The target is COG0457, a TPR repeat protein from Caloramator, or possibly one domain of it.

Target sequence: MDEKIVKLISDKKLNEAKVLAMKTYFLNKKKYYYYLGLCYCAEGKYSEAIEKFLKAEKLGLKHYLLYYNLGTAYIEINKLDNAKECLKKSIELNNNYNNSFLNLAYIYIKEKNLKAAYRIIKSVSCFNDVPLLYEIEENIYKELIK

Starting minibinder: MIARLRLQIKWASTLAEIFAEAIKREGSKGGEEDDPFFDLRSLERIYRALQKLLDELQRELEALAERDAN

Structure prediction before any mutation:
């Protein structure tokens, strides 16, 4: 991934980010559309972002970040079934990208499916050093089998 | 049932504690990462959703407990 473009987006310098993406990827339109989609997300224009992410996908971009960001945009417009589909595909392409699991867990929490959310969260590496996780899991498991 | 609500509250409370700890750890690192692999906003969104759900479940439990007392 191009760190300069991501930095500009993070700093909200979105016109500069769009210009740099165009200059960098004029011969690789699938990546150009991907970064344009990220700019629209940063502007809160999620429907427009989805449109650009889908163009990138149609042009052959197959990357876990595409599906993560597409899924995130679907969450923002409350299309949760589309979001789940995208996030599962993101996890399929990279099962070490924690944010895809987190967003999938978020959807399960909104659906009140707390057991599914917990199962997903066990796979997220940023929780590996929470010392009470296994004790809490055991206590919850004991309550479930009573 | 009250027992089912208490179990759901325990699940949601436990998840909220896990996410609160994760937010504290990630927020205290202080380093800037250029890599978009991790988004603290996702952790915070989940934490907010869990707190909202906990408030809802607690109100339901209180309503049921009040009806049983009457």
């Amino acid at each position: 991934m191009d760190e300069k473009i991501v930095k500009l987006i993070s700093d909200k310098k979105l016109n500069e980010a769009k210009v740099l993406a165009m200059k960098t990827y004029f011969l690789n339109k699938k990546k150009y559309y991907y970064y344009l989609g990220l700019c629209y997300c940063a502007e809160g224009k999620y429907s427009e972002a989805i449109e650009k992410f889908l163009k990138a996908e149609k042009l052959g971009l197959k990357h876990y970040l595409l599906y993560y960001n597409l899924g995130t945009a679907y969450i923002e417009i409350n299309k949760l079934d589309n979001a789940k589909e995208c996030l599962k595909k993101s996890i399929e392409l990279n099962n070490n990208y924690n944010n895809s699991f987190l967003n999938l867990a978020y959807i399960y929490i909104k659906e009140k499916n707390l057991k599914a959310a917990y199962r997903i969260i066990k796979s997220v590496s940023c929780f590996n050093d929470v010392p009470l996780l296994y004790e809490i899991e055991e206590n919850i498991y004991k309550e479930l089998i009573k | 049932m009250i027992a089912r609500l208490r179990l759901q509250i325990k699940w949601a409370s436990t998840l909220a504690e896990i996410f609160a700890e994760a937010i504290k750890r990630e927020g205290s690192k202080g380093g800037e990462e250029d890599d978009p692999f991790f988004d603290l906003r996702s952790l915070e969104r989940i934490y907010r959703a869990l707190q909202k759900l906990l408030d809802e479940l607690q109100r339901e439990l209180e309503a049921l407990a009040e009806r049983d007392a009457n």

Every structure and outcome here is a model's prediction, not an experimental measurement.

## Variant 1

Do glutamine in place of the binder's Phe37, phenylalanine for Leu43, lysine for Arg45 and aspartate for Glu56 give the target a stronger partner? No, an equivalent one is predicted. The start has no reliable placement on the target. Here Gln37 hydrogen-bonds to the target's Asn96 backbone and Phe43 meets its Leu102, but the contacts bring no gain, and the start stays.

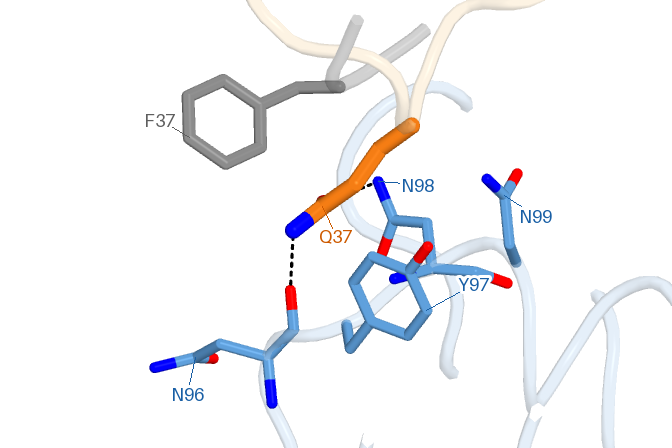
Glutamine replacing Phe37 near the target's Asn96 and Tyr97, with the old binder overlaid on the new pose; old side chains are gray, new ones orange and target residues blue. Dashes in these pictures mark polar contacts in a single prediction; the text counts only contacts that most of the models share.

## Variant 2

How does valine in place of both Leu7 and Ile46 look for binding? Very promising: predicted binding improves greatly. The binder now settles, with Val7 in its first helix against the target's Leu144, and Val46 in its second against the target's Leu102 and Tyr106. Smaller hydrophobic side chains may let the helices sit closer. Both swaps carry forward.

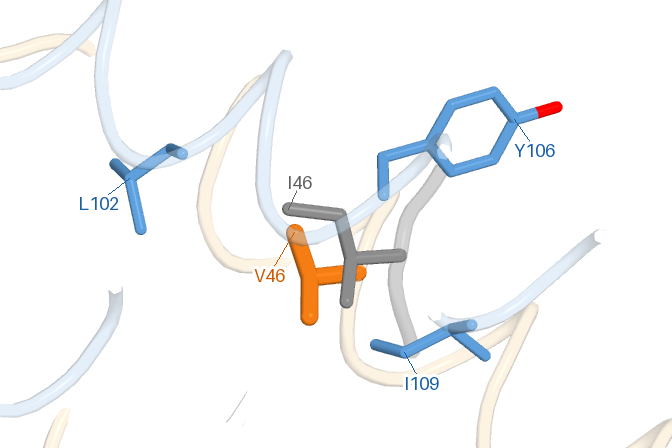
Valine replacing Ile46 near the target's Leu102, Tyr106 and Ile109.

## Variant 3

In which direction do glutamine in place of Arg6, isoleucine for Trp11, asparagine for Glu21 and lysine for Phe38 push binding? Upward, by the prediction. Ile11 keeps tryptophan's contacts with the target's Leu114 and Ile140 and adds Asn139, though it reaches fewer residues. Position 6 loses a salt bridge to the target's Glu143, while the binder's Lys10 gains one to Glu135. Asn21 may help by removing negative charge near the target's Asp129. All four carry forward.

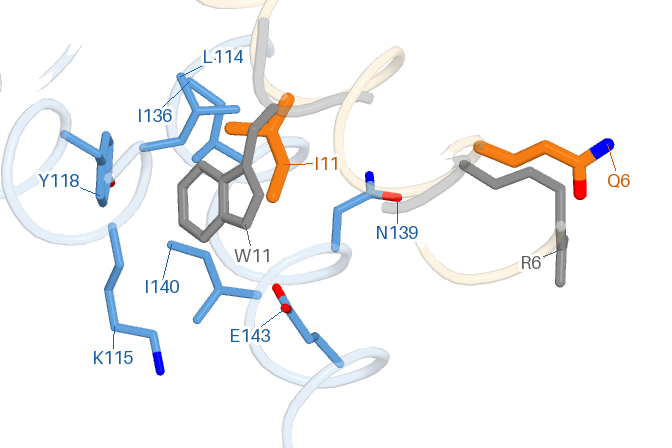
Isoleucine replacing Trp11 and glutamine replacing Arg6, with the target's Leu114, Ile140 and Glu143.

## Variant 4

With leucine in place of Ala12 and Pro36, phenylalanine for Thr14 and alanine for Leu15, does the binder lose affinity? Yes, a large loss is predicted, and no dependable pose remains. Leu15 lay against the target's Ile121 and Ile136, which alanine may be too short to reach. Added bulk at 12 and 14 could also crowd the interface.

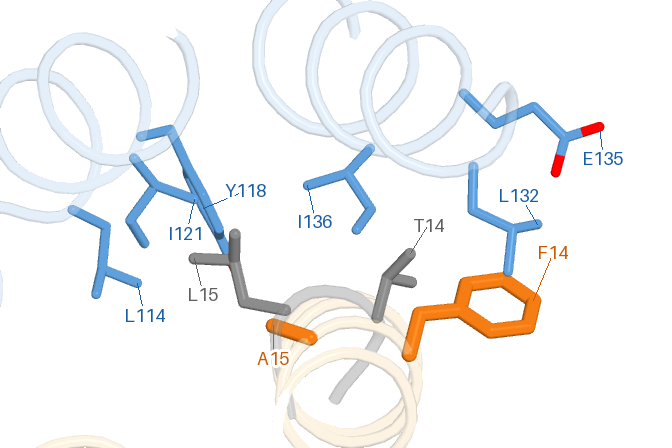
Phenylalanine replacing Thr14 and alanine replacing Leu15, near the target's Ile121, Leu132 and Ile136.

## Variant 5

Do valine in place of Gln8, proline for Ala12, tryptophan for Phe19 and histidine for Lys38 make a stronger partner? No, a far weaker one is predicted, with no settled position. Proline likely disrupts the first helix where Ala12 touched the target's Leu114. Tryptophan may also overfill Phe19's space among the target's Leu102, Ile121 and Phe127.

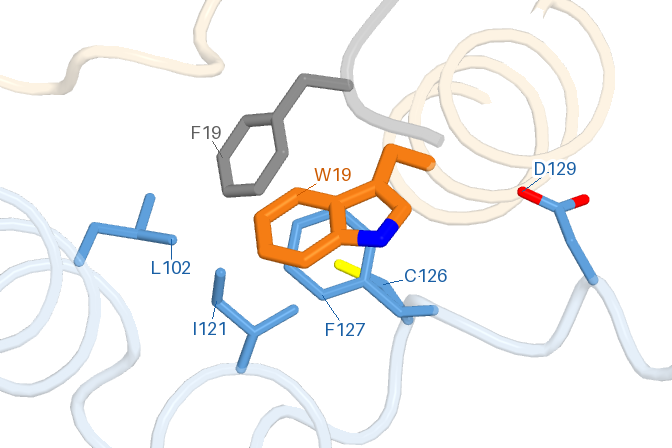
Tryptophan replacing Phe19, overlaid on the earlier pose, near the target's Leu102, Ile121 and Phe127.

## Variant 6

How do asparagine in place of Val7, alanine for Ile11, leucine for Phe19 and leucine for Ala49 look? Very poor: modelled binding deteriorates sharply, and the placement becomes uncertain. Val7 and Ile11 both rested on the target's Asn139, and Ile11 on Leu114 and Ile140 too, so the first helix probably loses hydrophobic cover. Leu49 may also crowd the target's Tyr106.

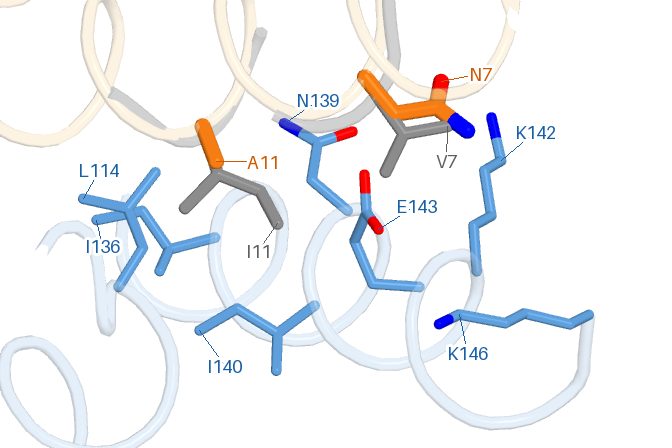
Alanine replacing Ile11 and asparagine replacing Val7, near the target's Leu114, Asn139 and Ile140.

## Variant 7

Which way do arginine in place of Gln8 and threonine for Asp39 push binding? Nowhere; predicted binding stays put. Gln8 only grazed the target's Leu114, whereas arginine rests on it, hydrogen-bonds to the Lys112 backbone and pairs with Glu143. Thr39 adds a hydrogen bond to the target's Asn99. These polar contacts may merely replace ones with water, and neither swap is kept.

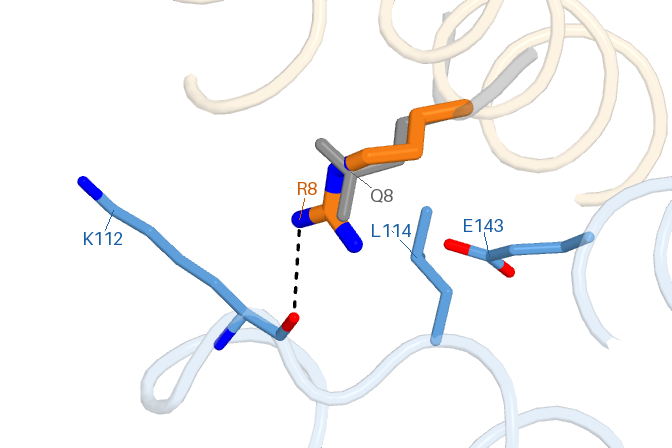
Arginine replacing Gln8, with the target's Lys112, Leu114 and Glu143.

## Variant 8

Does the variant with methionine in place of Phe19 and aspartate for Glu60 lose affinity? No, predicted affinity is preserved. Methionine keeps the target's Ile121 but gives up Leu102 and Phe127, and the shorter Asp60 loses a salt bridge to its Lys112. Neither the ring nor that bridge appears essential. The best design so far is unchanged.

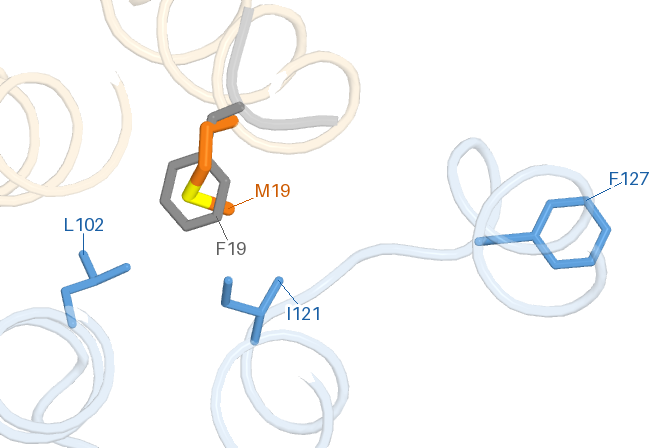
Methionine replacing Phe19, with the target's Leu102, Ile121 and Phe127.

## Variant 9

Would leucine in place of Arg4, phenylalanine for Val7, aspartate for Ala49 and alanine for Glu56 give a stronger partner? No, a much weaker one is expected, without a reliable pose. Positions 4 and 56 can no longer form salt bridges to the target's Glu143 and Lys112. A ring against its Asn139 and a charge against its Tyr106 may also fit badly.

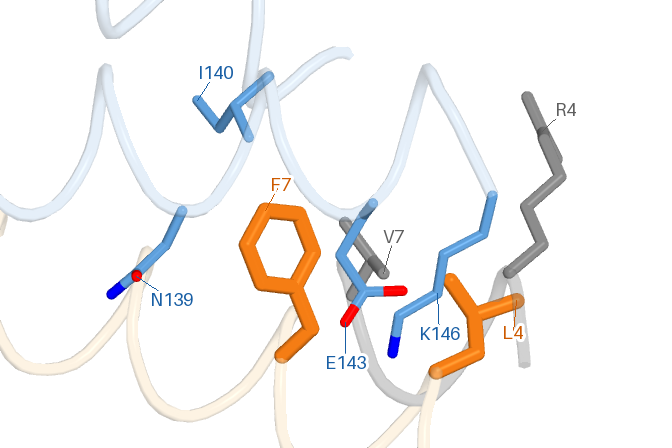
Phenylalanine replacing Val7 and leucine replacing Arg4, near the target's Asn139 and Glu143.

## Variant 10

How do isoleucine in place of Ala3, glycine for both Ala12 and Ser42, and glutamine for Leu50 look? Very poor: predicted binding falls steeply, leaving no clear placement. Glycines tend to loosen helices, and these remove side chains that touched the target's Leu114 and Leu102. Polar glutamine probably suits its Ile109 less than leucine did.

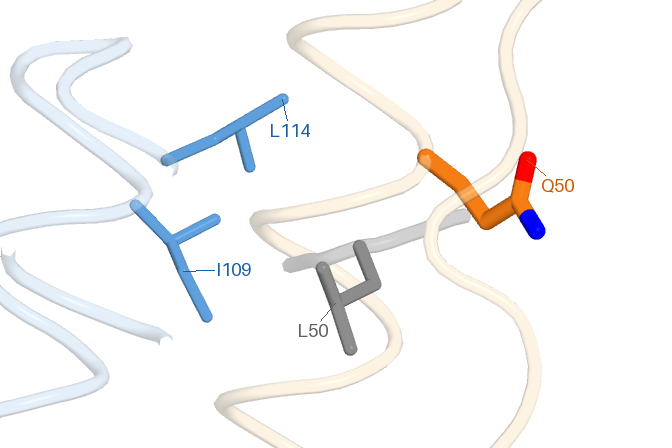
Glutamine replacing Leu50, overlaid on the earlier pose, near the target's Ile109 and Leu114.

## Variant 11

In which direction do histidine in place of Val7, tryptophan for Gln8, valine for Leu15 and tyrosine for Arg45 push binding? Far downward in the model, which finds no convincing pose. Arg45 lay along the target's Tyr106 and paired with its Glu76, and tyrosine lacks the charge for that pairing. Shortening Leu15 and adding rings at 7 and 8 could matter as much.

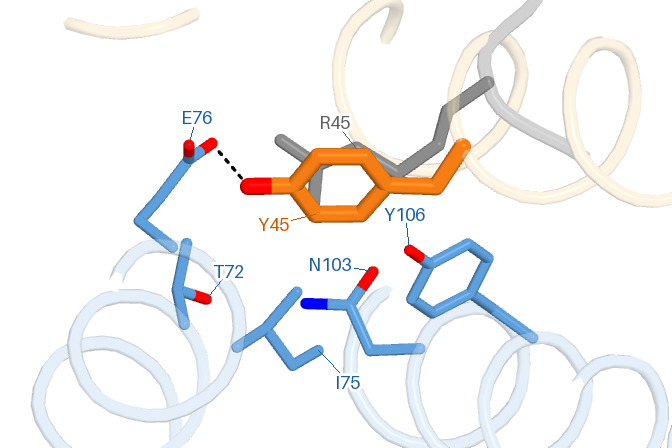
Tyrosine replacing Arg45, near the target's Glu76, Asn103 and Tyr106.

## Variant 12

With lysine in place of Leu43 and leucine for Val46, does the binder lose affinity? Yes, a large loss is predicted. Both positions keep their contacts, and Leu46 adds the target's Ala105, but the binder's Ile11 leaves the target's Leu114 and Ile140. Extra bulk at 46 may lever the first helix away, and lysine brings charge beside the target's hydrophobic Leu102 and Phe127.

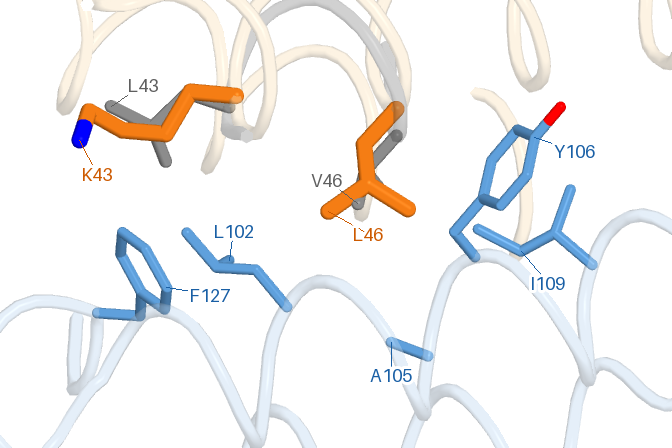
Leucine replacing Val46 and lysine replacing Leu43, with the target's Leu102, Ala105, Tyr106 and Phe127.

## Variant 13

Do histidine in place of Arg25, asparagine for Ser42, isoleucine for Leu53 and threonine for Glu56 make a stronger partner? No, a far weaker one is predicted, its position unresolved. The swaps remove the side chains that paired with the target's Asp129 and Lys112, and reshape those against its Leu102 and Leu114. The contacts cannot single out a cause.

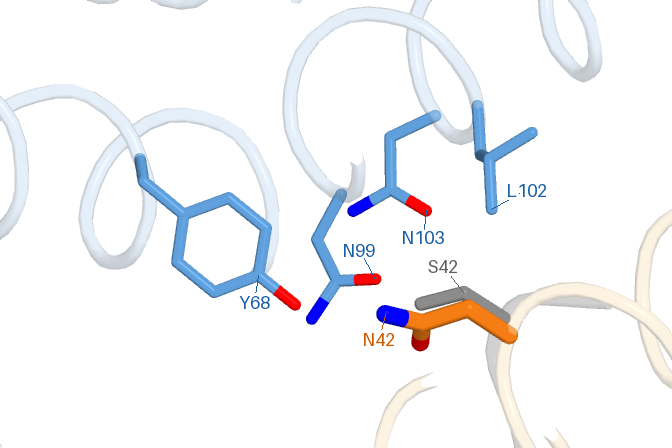
Asparagine replacing Ser42, overlaid on the earlier pose, near the target's Asn99, Leu102 and Asn103.

## Variant 14

How do arginine in place of Ala3, glycine for Thr14, methionine for Phe19 and glutamate for Lys52 look? Promising: predicted binding improves. Thr14 touched the target's Leu132, Glu135 and Ile136, while glycine only brushes Ile136. The binder's Leu15 now reaches the target's Tyr118, Ile18 reaches Ile121, and Gln8 hydrogen-bonds to Glu143. Less bulk may let the helix seat better, though Met19 brought no gain in variant 8. All four carry forward.

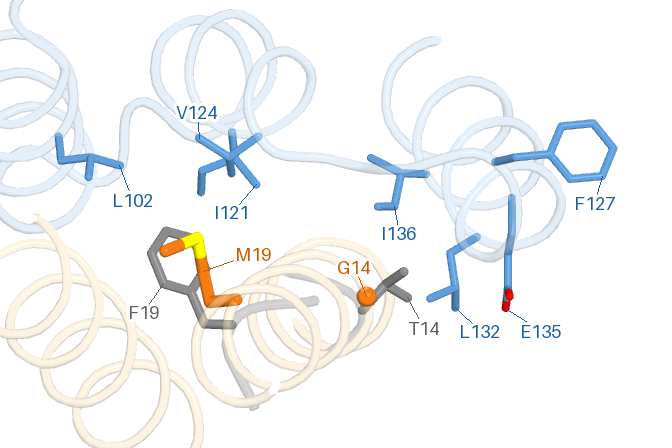
Methionine replacing Phe19 and glycine replacing Thr14, near the target's Ile121, Leu132 and Ile136.

## Variant 15

Which way do glutamate in place of Arg4, alanine for Arg25, proline for Glu32 and valine for Ser42 push binding? Nowhere much, by the prediction. Ala25 loses a salt bridge to the target's Asp129, while Glu4 gains one to its Lys146. Val42 keeps serine's packing on the target's Asn99 and Leu102 without the hydrogen bond. Gains and losses may cancel, and nothing is kept.

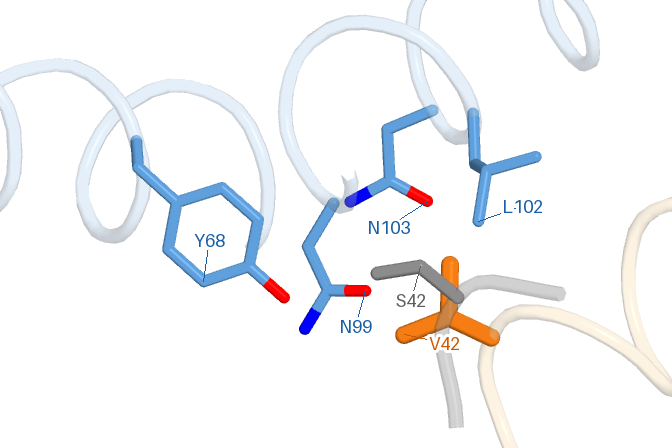
Valine replacing Ser42, with the target's Asn99 and Leu102.

## Variant 16

Does the variant with leucine in place of Arg4 and phenylalanine for Ile18 lose affinity? Yes, heavily, in the model. Position 4 has no lasting contact before or after, so suspicion falls on Phe18. The ring newly reaches the target's Phe127 and Leu133, but the binder shifts, and its Val7 and Ile11 leave the target's Asn139. The ring seems too large here.

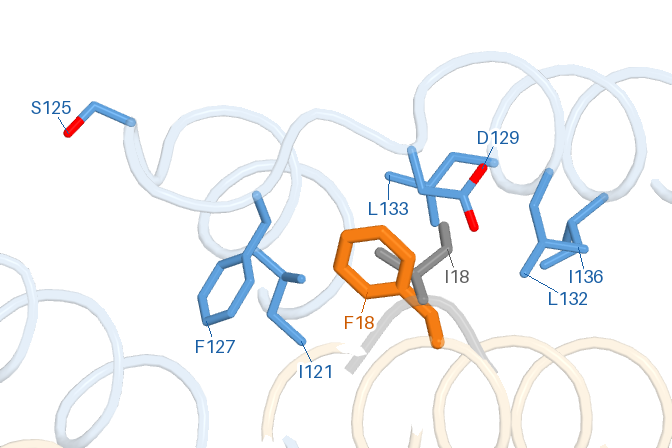
Phenylalanine replacing Ile18, among the target's Ile121, Phe127, Leu132 and Leu133.

## Variant 17

Do asparagine in place of Leu43 and methionine for Leu50 give a stronger partner than the best design so far? No, a much weaker one is predicted. Met50 still meets the target's Ile109, but Asn43 only skims its Leu102, and the binder's Arg45 loses a hydrogen bond to the target's Asn103. As with lysine earlier, a polar residue at 43 is a plausible cause, though neither was tried alone.

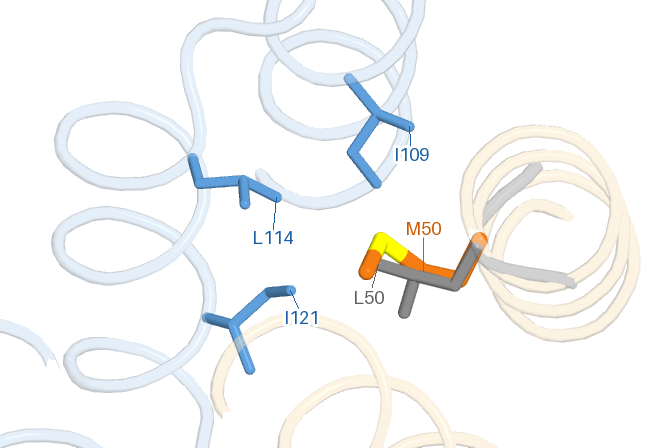
Methionine replacing Leu50, near the target's Ile109, Leu114 and Ile121.

## What the target wants

The best design overall is variant 14, which includes the swaps from variants 2 and 3 and is predicted to bind far better than the start.

Final sequence: MIRRLQVQIKIASGLAEIMANAIKREGSKGGEEDDPFKDLRSLERVYRALQELLDELQRELEALAERDAN

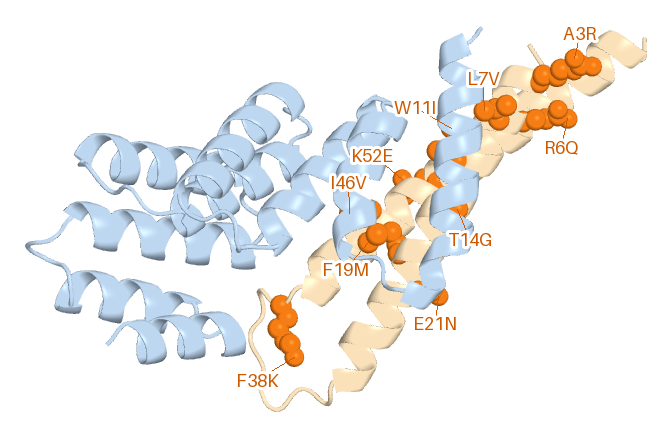
The final complex, with the target pale blue, the binder pale orange and side chains that differ from the start as orange spheres.

The predictions favor two helices with modestly sized hydrophobic side chains. On the first, the binder's Val7, Ile11, Leu15, Ile18 and Met19 cover the target's Leu114, Tyr118, Ile121, Leu132, Ile136, Asn139 and Ile140, with glycine accepted at 14. On the second, Leu43, Val46, Ala49, Leu50 and Leu53 cover the target's Leu102, Tyr106, Ile109 and Leu114.

Polar partners complete the interface: the binder's Arg45 pairs with the target's Glu76, Glu56 with Lys112, Asn21 and Arg25 with Asp129, Gln8 with Glu143, and Ser42 with Asn99. Some of these appear dispensable, and adding more does not reliably help.

Because the swaps came in groups, the cautions are inferences. The predictions argue against extra bulk at 7, 18, 46 and 49, shrinking Ile11 or Leu15, polar residues at 43 and 50, and proline within the first helix.